Client: Which surface of the target does this nanobody cover?

Consultant: It covers a patch of helices, strands and loops on bacterial diadenosine tetraphosphate (Ap4A) hydrolase, where hydrophobic side chains lie among glutamates and lysines. Every structure and outcome here is computed from models of the pair rather than measured.

Client: The target sequence is: MKKKECIFCLKKENEFVLENKLAAAFWDAHPVSKGHLLIITKEHKDNFFELDDAEVLAINSLLRAGKKMLLKKYQPAGFNIGINVGKTAGQTVMHCHIHLIPRYLGDVPDPRGGIRKMLPAAHK

The starting nanobody is: QLQLVESGGGLVQAGGSMRLSCAASRNVEFWRLGWHRQAPGKQRELVAKILLGVTLYADSVKGRFTISRDNTKNTVYLQMNSLKVEDTAVYYCAAVDPEKKAEYWGQGTQVTVSS

Structure prediction before any mutation:
Amino acid sequence: MKKKECIFCLKKENEFVLENKLAAAFWDAHPVSKGHLLIITKEHKDNFFELDDAEVLAINSLLRAGKKMLLKKYQPAGFNIGINVGKTAGQTVMHCHIHLIPRYLGDVPDPRGGIRKMLPAAHK
Amino acid sequence: QLQLVESGGGLVQAGGSMRLSCAASRNVEFWRLGWHRQAPGKQRELVAKILLGVTLYADSVKGRFTISRDNTKNTVYLQMNSLKVEDTAVYYCAAVDPEKKAEYWGQGTQVTVSS
């Protein structure tokens, strides 16, 4: 089911970099790194925990294809994969989306901690 | 600009096989390539799409048709097996540059399946 007011439901097929039956990937409009992809379900689901198993498998397939494409196109040295679930965790569009963020040597002074740094007071 | 040239169409008996080719005039490695078809009096419909090995097929052709590509030749293929009279159509090659959101179309090749 698609919702008329959801900006991700309104994405057109010519914006999709990768696509399968249940999921699609497109370039993040505000990328944090070169090649930052968003992967969404084609059906409107509010968050990751509302996906059925087929949708989870479809997302995983595009994550793997996205990694392969990004390695060939930009030669990143690593990736962060993340999902914001709920407003408190920073989800701003209530349509399930997964971030695939390529990382490059030297893109930050100290990459140690990775995702743990989303709570700055909690990491050392 | 991109030019797409289809080839391989023609007349084939029901149950037969045919392979369509579409040559692109420039590098399309990171482009989404596909085949659509239009039967007389009907709207153009998706047959298959491919990008980096990720494929999507129309339900009506799944299991019978296979899309593939050869990036060294900038060419996309459609292998059509177990052809039915309902597969008769003009087949169009399409290419989409997802970075520029631009779509390009070939002129089409006729496929006619006789009973």
């Amino acid at each position: 089911m698609k919702k008329k007011e959801c900006i991700f439901c309104l994405k057109k097929e010519n914006e999709f970099v990768l696509e399968n039956k249940l999921a699609a990937a497109f370039w993040d409009a505000h990328p944090v790194s070169k090649g930052h992809l968003l992967i969404i379900t084609k059906e409107h689901k509010d968050n990751f925990f509302e996906l059925d198993d087929a949708e989870v498998l479809a997302i995983n397939s595009l994550l793997r294809a996205g990694k392969k494409m990004l390695l060939k196109k930009y030669q990143p040295a690593g990736f962060n994969i993340g999902i914001n679930v709920g407003k408190t965790a920073g989800q701003t569009v209530m349509h399930c989306h997964i971030h695939l963020i390529p990382r490059y040597l030297g893109d930050v002074p100290d990459p140690r901690g990775g995702i743990r740094k989303m709570l700055p007071a909690a990491h050392k | 600009q991109l030019q797409l040239v289809e080839s391989g169409g023609g007349l084939v008996q029901a149950g037969g096989s045919m392979r369509l080719s579409c040559a692109a005039s420039r590098n399309v490695e990171f482009w989404r390539l596909g085949w659509h078809r239009q039967a007389p009096g009907k709207q153009r419909e998706l047959v298959a799409k491919i990008l980096l090995g990720v494929t999507l097929y129309a339900d009506s052709v799944k299991g019978r048709f296979t899309i593939s590509r050869d990036n060294t030749k900038n060419t996309v293929y459609l292998q059509m097996n177990s052809l039915k009279v309902e597969d008769t159509a003009v087949y169009y090659c399409a290419a989409v540059d997802p970075e520029k959101k631009a779509e390009y179309w070939g002129q089409g090749t006729q496929v006619t399946v006789s009973s």

Numbering runs sequentially along each chain, without an antibody scheme. What does p.Glu103Asp, in the binder's CDR3, do in the first round?

Consultant: It ranks better and becomes the parent sequence, on which further edits are made. The starting nanobody has no reliable placement on the target, whereas this variant sets Asp103 against target Asn14. The charge is unchanged, so the shorter side chain may simply fit better.

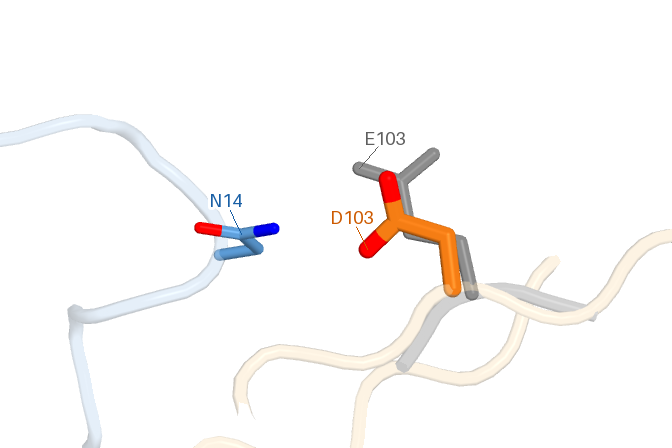
The p.Glu103Asp edit beside target Asn14, with the old side chain gray, the new one orange and the target blue. Here and below, any dashes link polar atoms that lie close in one sampled model; the text counts only contacts that most of the models share.

Client: What about p.Arg32Met in CDR1, with p.Glu99Phe and p.Lys101Asn in CDR3?

Consultant: That combination ranks far worse. In the parent sequence, Arg32, Glu99 and Lys101 form salt bridges with target Glu19, Lys73 and Glu15, respectively. The variant cannot be placed reliably, plausibly because those charges are gone, though no single edit can be blamed.

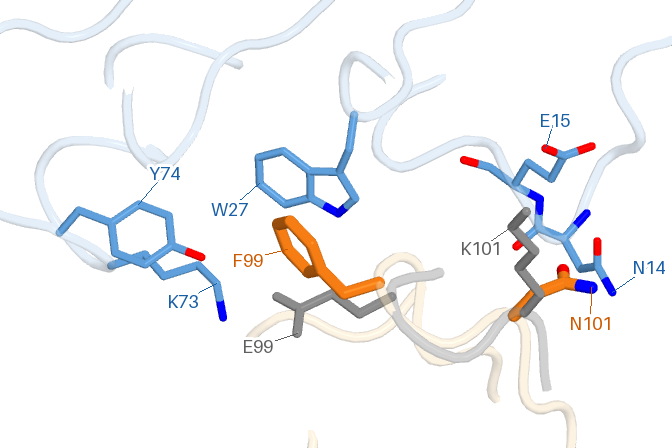
The p.Lys101Asn and p.Glu99Phe edits overlaid on the parent pose, near target Asn14, Glu15, Trp27 and Lys73.

Client: And p.Arg32Lys alone?

Consultant: It is predicted to weaken binding greatly. Besides pairing with target Glu19, Arg32 hydrogen-bonds to the backbone of target Glu13 and Phe16 and rests against Phe16 and Val17. Lysine keeps the charge but yields no dependable complex, suggesting that arginine's branched, hydrogen-bonding tip matters.

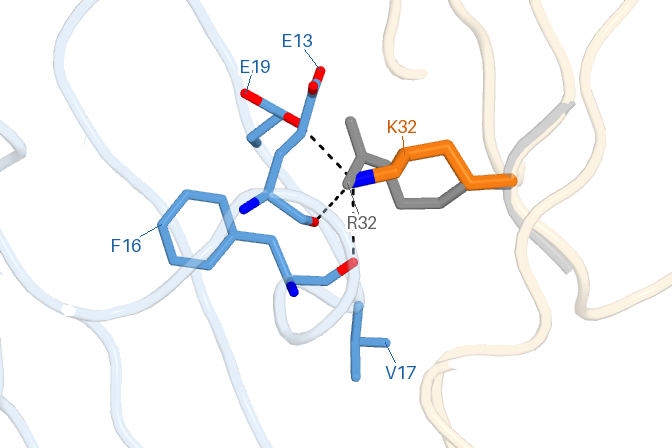
The p.Arg32Lys edit with target Glu13, Phe16, Val17 and Glu19.

Client: How does p.Pro98Leu in CDR3 fare?

Consultant: It gives a much poorer predicted binder. Pro98 lies against target Val17, and with leucine the docking becomes uncertain. Leucine is also hydrophobic, so its extra bulk may be the difficulty.

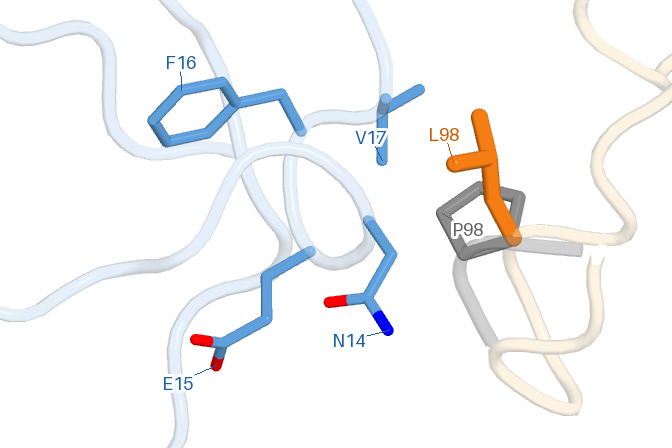
The p.Pro98Leu edit beside target Asn14 through Val17.

Client: Suppose p.Val54Tyr and p.Thr55Arg in CDR2 accompany p.Pro98Tyr?

Consultant: By the model, that variant is far less likely to bind. Val54 and Pro98 touch target Leu18 and Val17, respectively, while Thr55 only grazes target Glu19. Every replacement is larger, so crowding could explain why no clear arrangement emerges, but their effects cannot be separated.

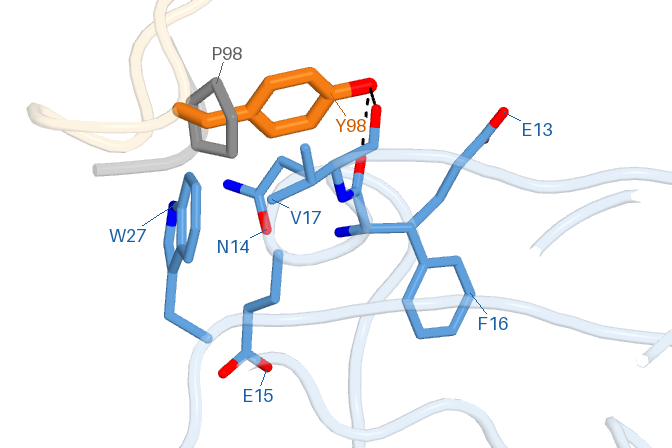
The p.Pro98Tyr edit with target Glu13 through Val17 and Trp27.

Client: What happens with p.Arg32Gln?

Consultant: It is far inferior by the score, with no trustworthy placement. Glutamine can donate hydrogen bonds, but it is shorter and neutral, so it probably cannot reproduce arginine's links to the target backbone and Glu19.

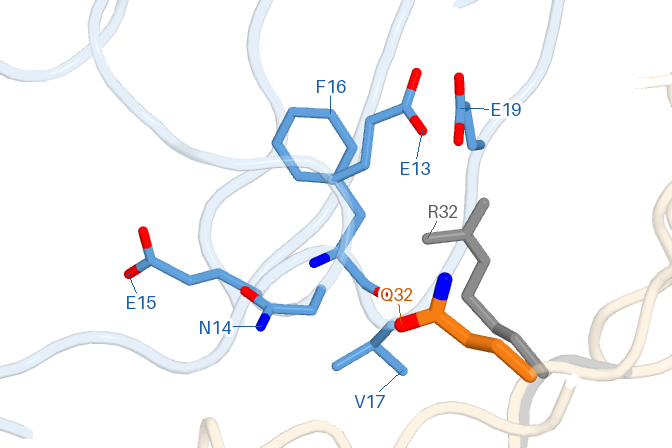
The p.Arg32Gln edit overlaid on the parent pose, near target Glu13, Phe16, Val17 and Glu19.

Client: And p.Phe30Asp, also in CDR1?

Consultant: Predicted binding weakens sharply. Phe30 leans on target Lys72 and Lys73. Aspartate might seem a natural partner for lysines, yet the complex becomes uncertain, which suggests that the ring is making use of their hydrocarbon stems.

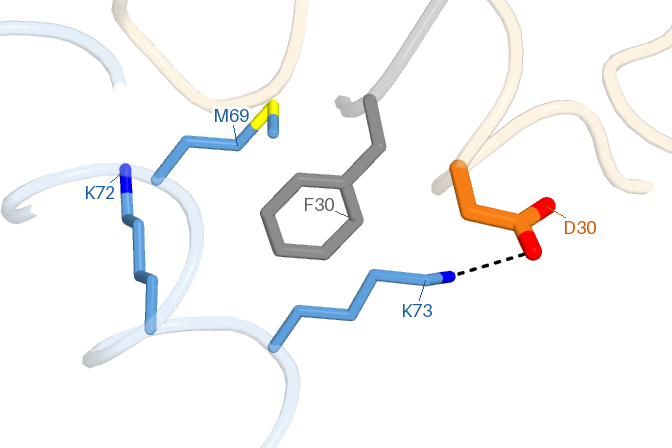
The p.Phe30Asp edit with target Met69, Lys72 and Lys73.

Client: What does p.Leu51Phe do in CDR2?

Consultant: It ranks far worse. Leu51 nestles against Val17 and Leu18 on a target strand, and the variant finds no convincing position. A broad, rigid ring may not fit where the branched side chain does.

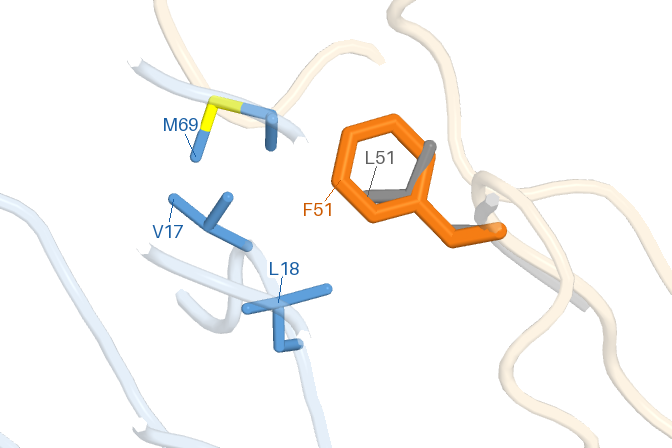
The p.Leu51Phe edit with target Val17, Leu18 and Met69.

Client: How about p.Val54Phe in the same loop?

Consultant: The model makes binding much less likely. Val54 contacts target Leu18, whereas phenylalanine leaves the interface unresolved. Since both are hydrophobic, limited room is a reasonable inference.

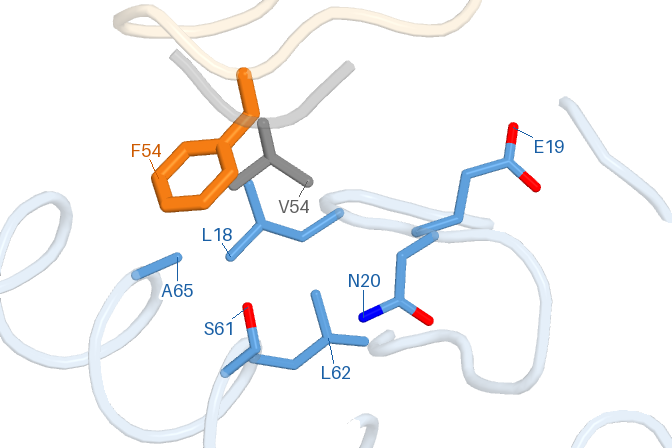
The p.Val54Phe edit near target Leu18, Glu19, Leu62 and Ala65.

Client: What comes of p.Arg32His?

Consultant: It is a far poorer predicted binder, without a settled pose. Histidine is short and mostly neutral, so it probably misses the backbone of target Glu13 and Phe16. Like lysine and glutamine, it lacks arginine's combination of reach and multiple donors.

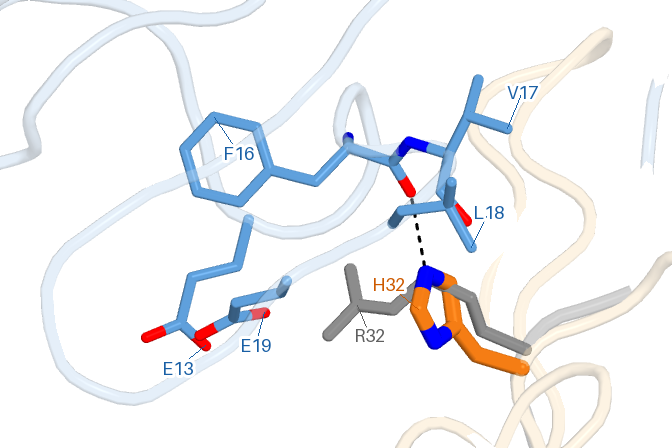
The p.Arg32His edit near target Glu13, Phe16, Val17 and Glu19.

Client: What about p.Leu52Asp and p.Val54Arg in CDR2, plus p.Val96Tyr in CDR3?

Consultant: Together they rank far worse. Leu52, Val54 and Val96 meet target Met69, Leu18 and Asn14, respectively, and the variant has no reliable interface. Putting charges against hydrophobic residues could be costly, as could the bulk at binder position 96.

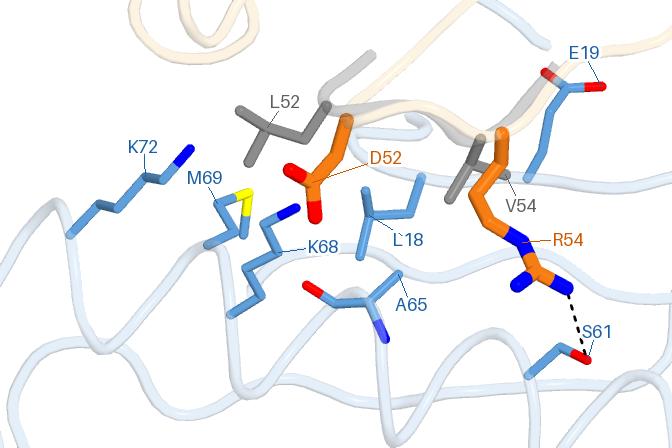
The p.Val54Arg and p.Leu52Asp edits near target Leu18, Glu19, Lys68, Met69 and Lys72.

Client: And a round combining p.Leu51Lys, p.Leu52Tyr and p.Pro98Thr?

Consultant: This set is predicted to strengthen binding and becomes the parent sequence. Lys51 keeps leucine's contacts with target Val17 and Leu18 and adds a hydrogen bond to the Val17 backbone. Where Leu52 touches only target Met69, Tyr52 spreads along the helix over Lys68, Met69 and Lys72, whose long side chains can cradle a ring.

Thr98 retains proline's contact with target Val17 and adds Phe16, while binder Val54 gains target Leu62. This round alone cannot say which edit helps.

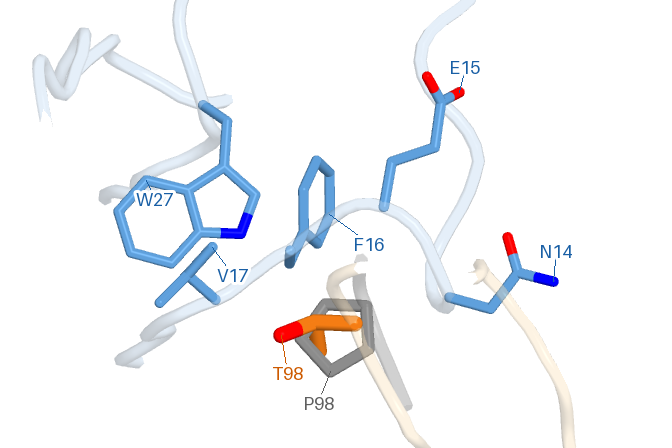
The p.Pro98Thr edit with target Asn14 through Val17 and Trp27.

Client: From there, what do p.Phe30Asp, p.Tyr52His and p.Lys101Leu do?

Consultant: They are far inferior by the score, and the placement is uncertain. The edits replace both Phe30 and Tyr52 along the target helix bearing Lys72, and remove Lys101's salt bridge to target Glu15. Given its earlier result alone, p.Phe30Asp may be enough to explain this.

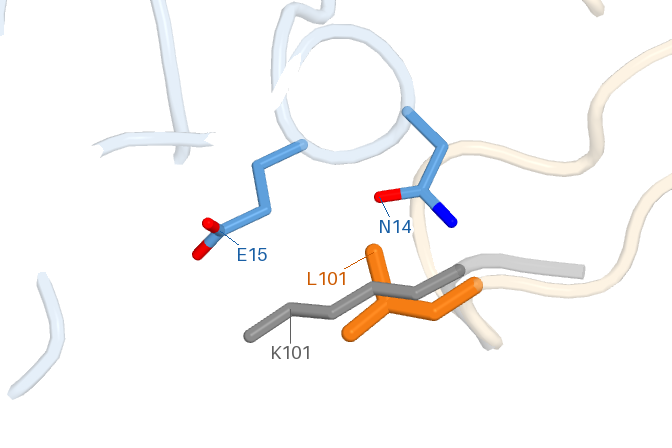
The p.Lys101Leu edit overlaid on the parent pose, beside target Asn14 and Glu15.

Client: How about p.Leu56Tyr in CDR2, with p.Thr98Met and p.Lys101Arg?

Consultant: Binding is predicted to weaken greatly. In the parent sequence, Leu56 touches target Glu19 and Lys21, Thr98 touches target Phe16 and Val17, and Lys101 pairs with target Glu15. Charge is preserved but each side chain grows, so poor fit somewhere may be why no dependable complex forms.

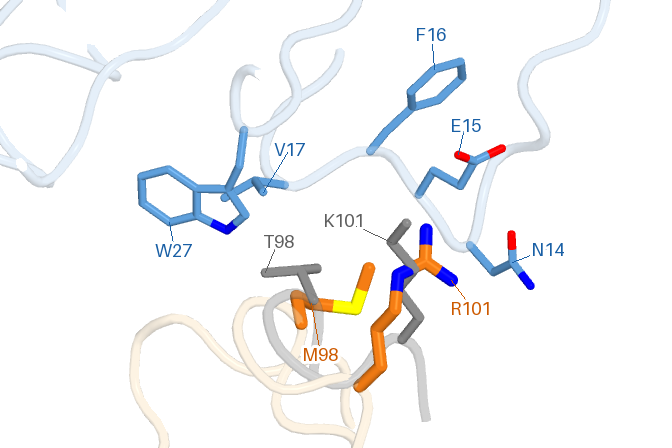
The p.Thr98Met and p.Lys101Arg edits with target Asn14 through Val17 and Trp27.

Client: And p.Phe30Leu, p.Thr98Ser and p.Lys101Glu?

Consultant: That variant ranks far worse and lacks a clear docking position. Glu101 would put a negative charge near target Glu15, lysine's former partner. Leu30 and Ser98 also offer less surface to the target's lysines and Val17, respectively, so any of these edits could contribute.

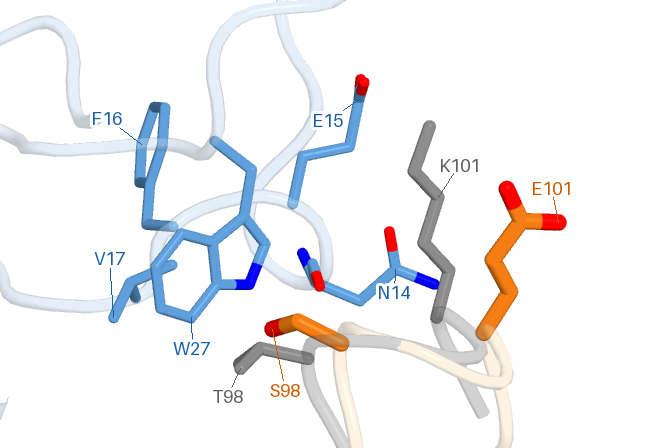
The p.Thr98Ser and p.Lys101Glu edits overlaid on the parent pose, near target Asn14 through Val17 and Trp27.

Client: What does p.Lys51Leu do?

Consultant: It gives a far better predicted binder and is carried forward. The restored leucine gives up lysine's backbone hydrogen bond, keeps target Val17 and Leu18, and reaches target Met69. This hydrophobic patch probably suits leucine better than a partly buried charge.

Elsewhere, binder Phe30 gains target Met69, and binder Val54 gains target Leu18 and Glu19. Arg32 loses its salt bridge to target Glu19, hinting that its backbone hydrogen bonds matter more.

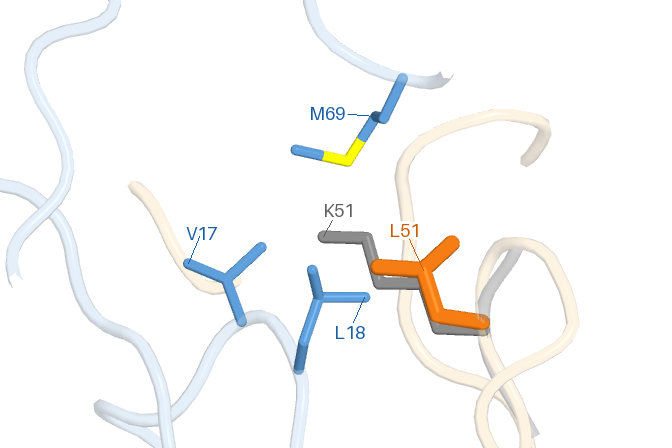
The p.Lys51Leu edit with target Val17, Leu18 and Met69.

Client: And p.Leu56Asn?

Consultant: It ranks worse, so the parent sequence stays. Leu56 lies across target Glu19, Asn20 and Lys21, and asparagine trades that packing for a hydrogen bond to the Asn20 backbone. Binder Lys62 also ends up near the like-charged target Lys21. The new bond apparently does not repay those costs.

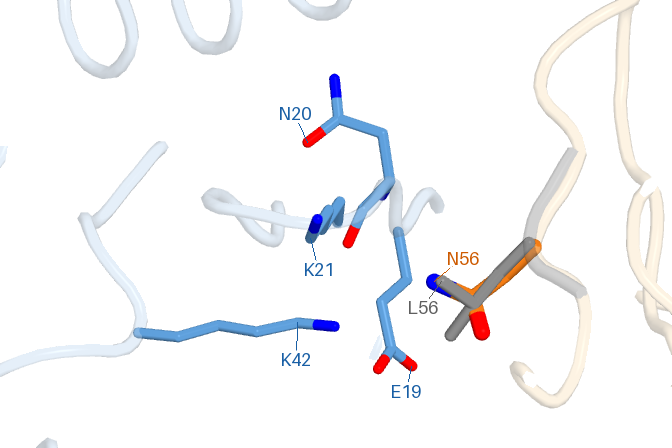
The p.Leu56Asn edit with target Glu19, Asn20, Lys21 and Lys42.

Client: Which design ranks best overall?

Consultant: It is the one carrying p.Leu52Tyr, p.Pro98Thr and p.Glu103Asp, with Leu51 as at the start. It ranks far better than the starting nanobody, and its interface is predicted with confidence. Its sequence is: QLQLVESGGGLVQAGGSMRLSCAASRNVEFWRLGWHRQAPGKQRELVAKILYGVTLYADSVKGRFTISRDNTKNTVYLQMNSLKVEDTAVYYCAAVDTEKKADYWGQGTQVTVSS

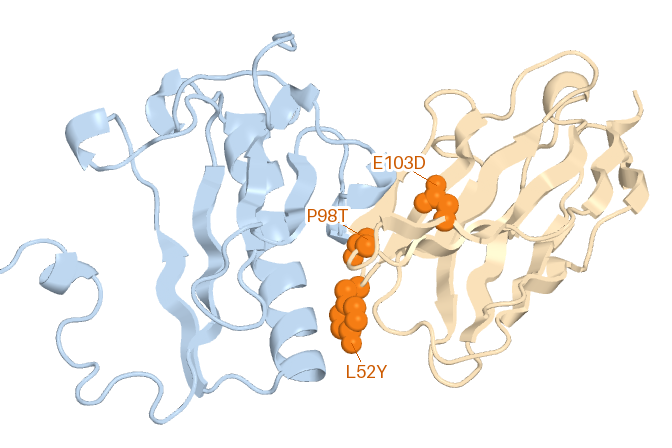
The whole final complex, with the target pale blue, the binder pale orange and side chains that differ from the start as orange spheres.

Client: What does this target want from a binder?

Consultant: The predictions favor a closely fitted hydrophobic center, with binder Leu51 and Val54 over the target strand at Val17 and Leu18. Beside it, they favor aromatic Phe30 and Tyr52 against the target helix around Met69 and Lys72. Binder position 98 appears to need a compact residue, and threonine there touches target Phe16 and Val17 and hydrogen-bonds to Trp27, although its benefit is never separated from that of Tyr52.

Around that center, they favor arginine at binder position 32 for the backbone of target Glu13 and Phe16, aspartate at 103 for target Asn14, and leucine at 56 across target Glu19 to Lys21. The best model also pairs binder Glu29 and Glu99 with target Lys72 and Lys73, binder Lys49 with target Glu13 and Glu19, and binder Lys101 with target Glu15, though no round isolates these salt bridges.

The predictions disfavor replacing Arg32, adding bulk at binder positions 51, 54 or 98, and exchanging the nonpolar packing at 30, 51 or 56 for a charge or a lone hydrogen bond.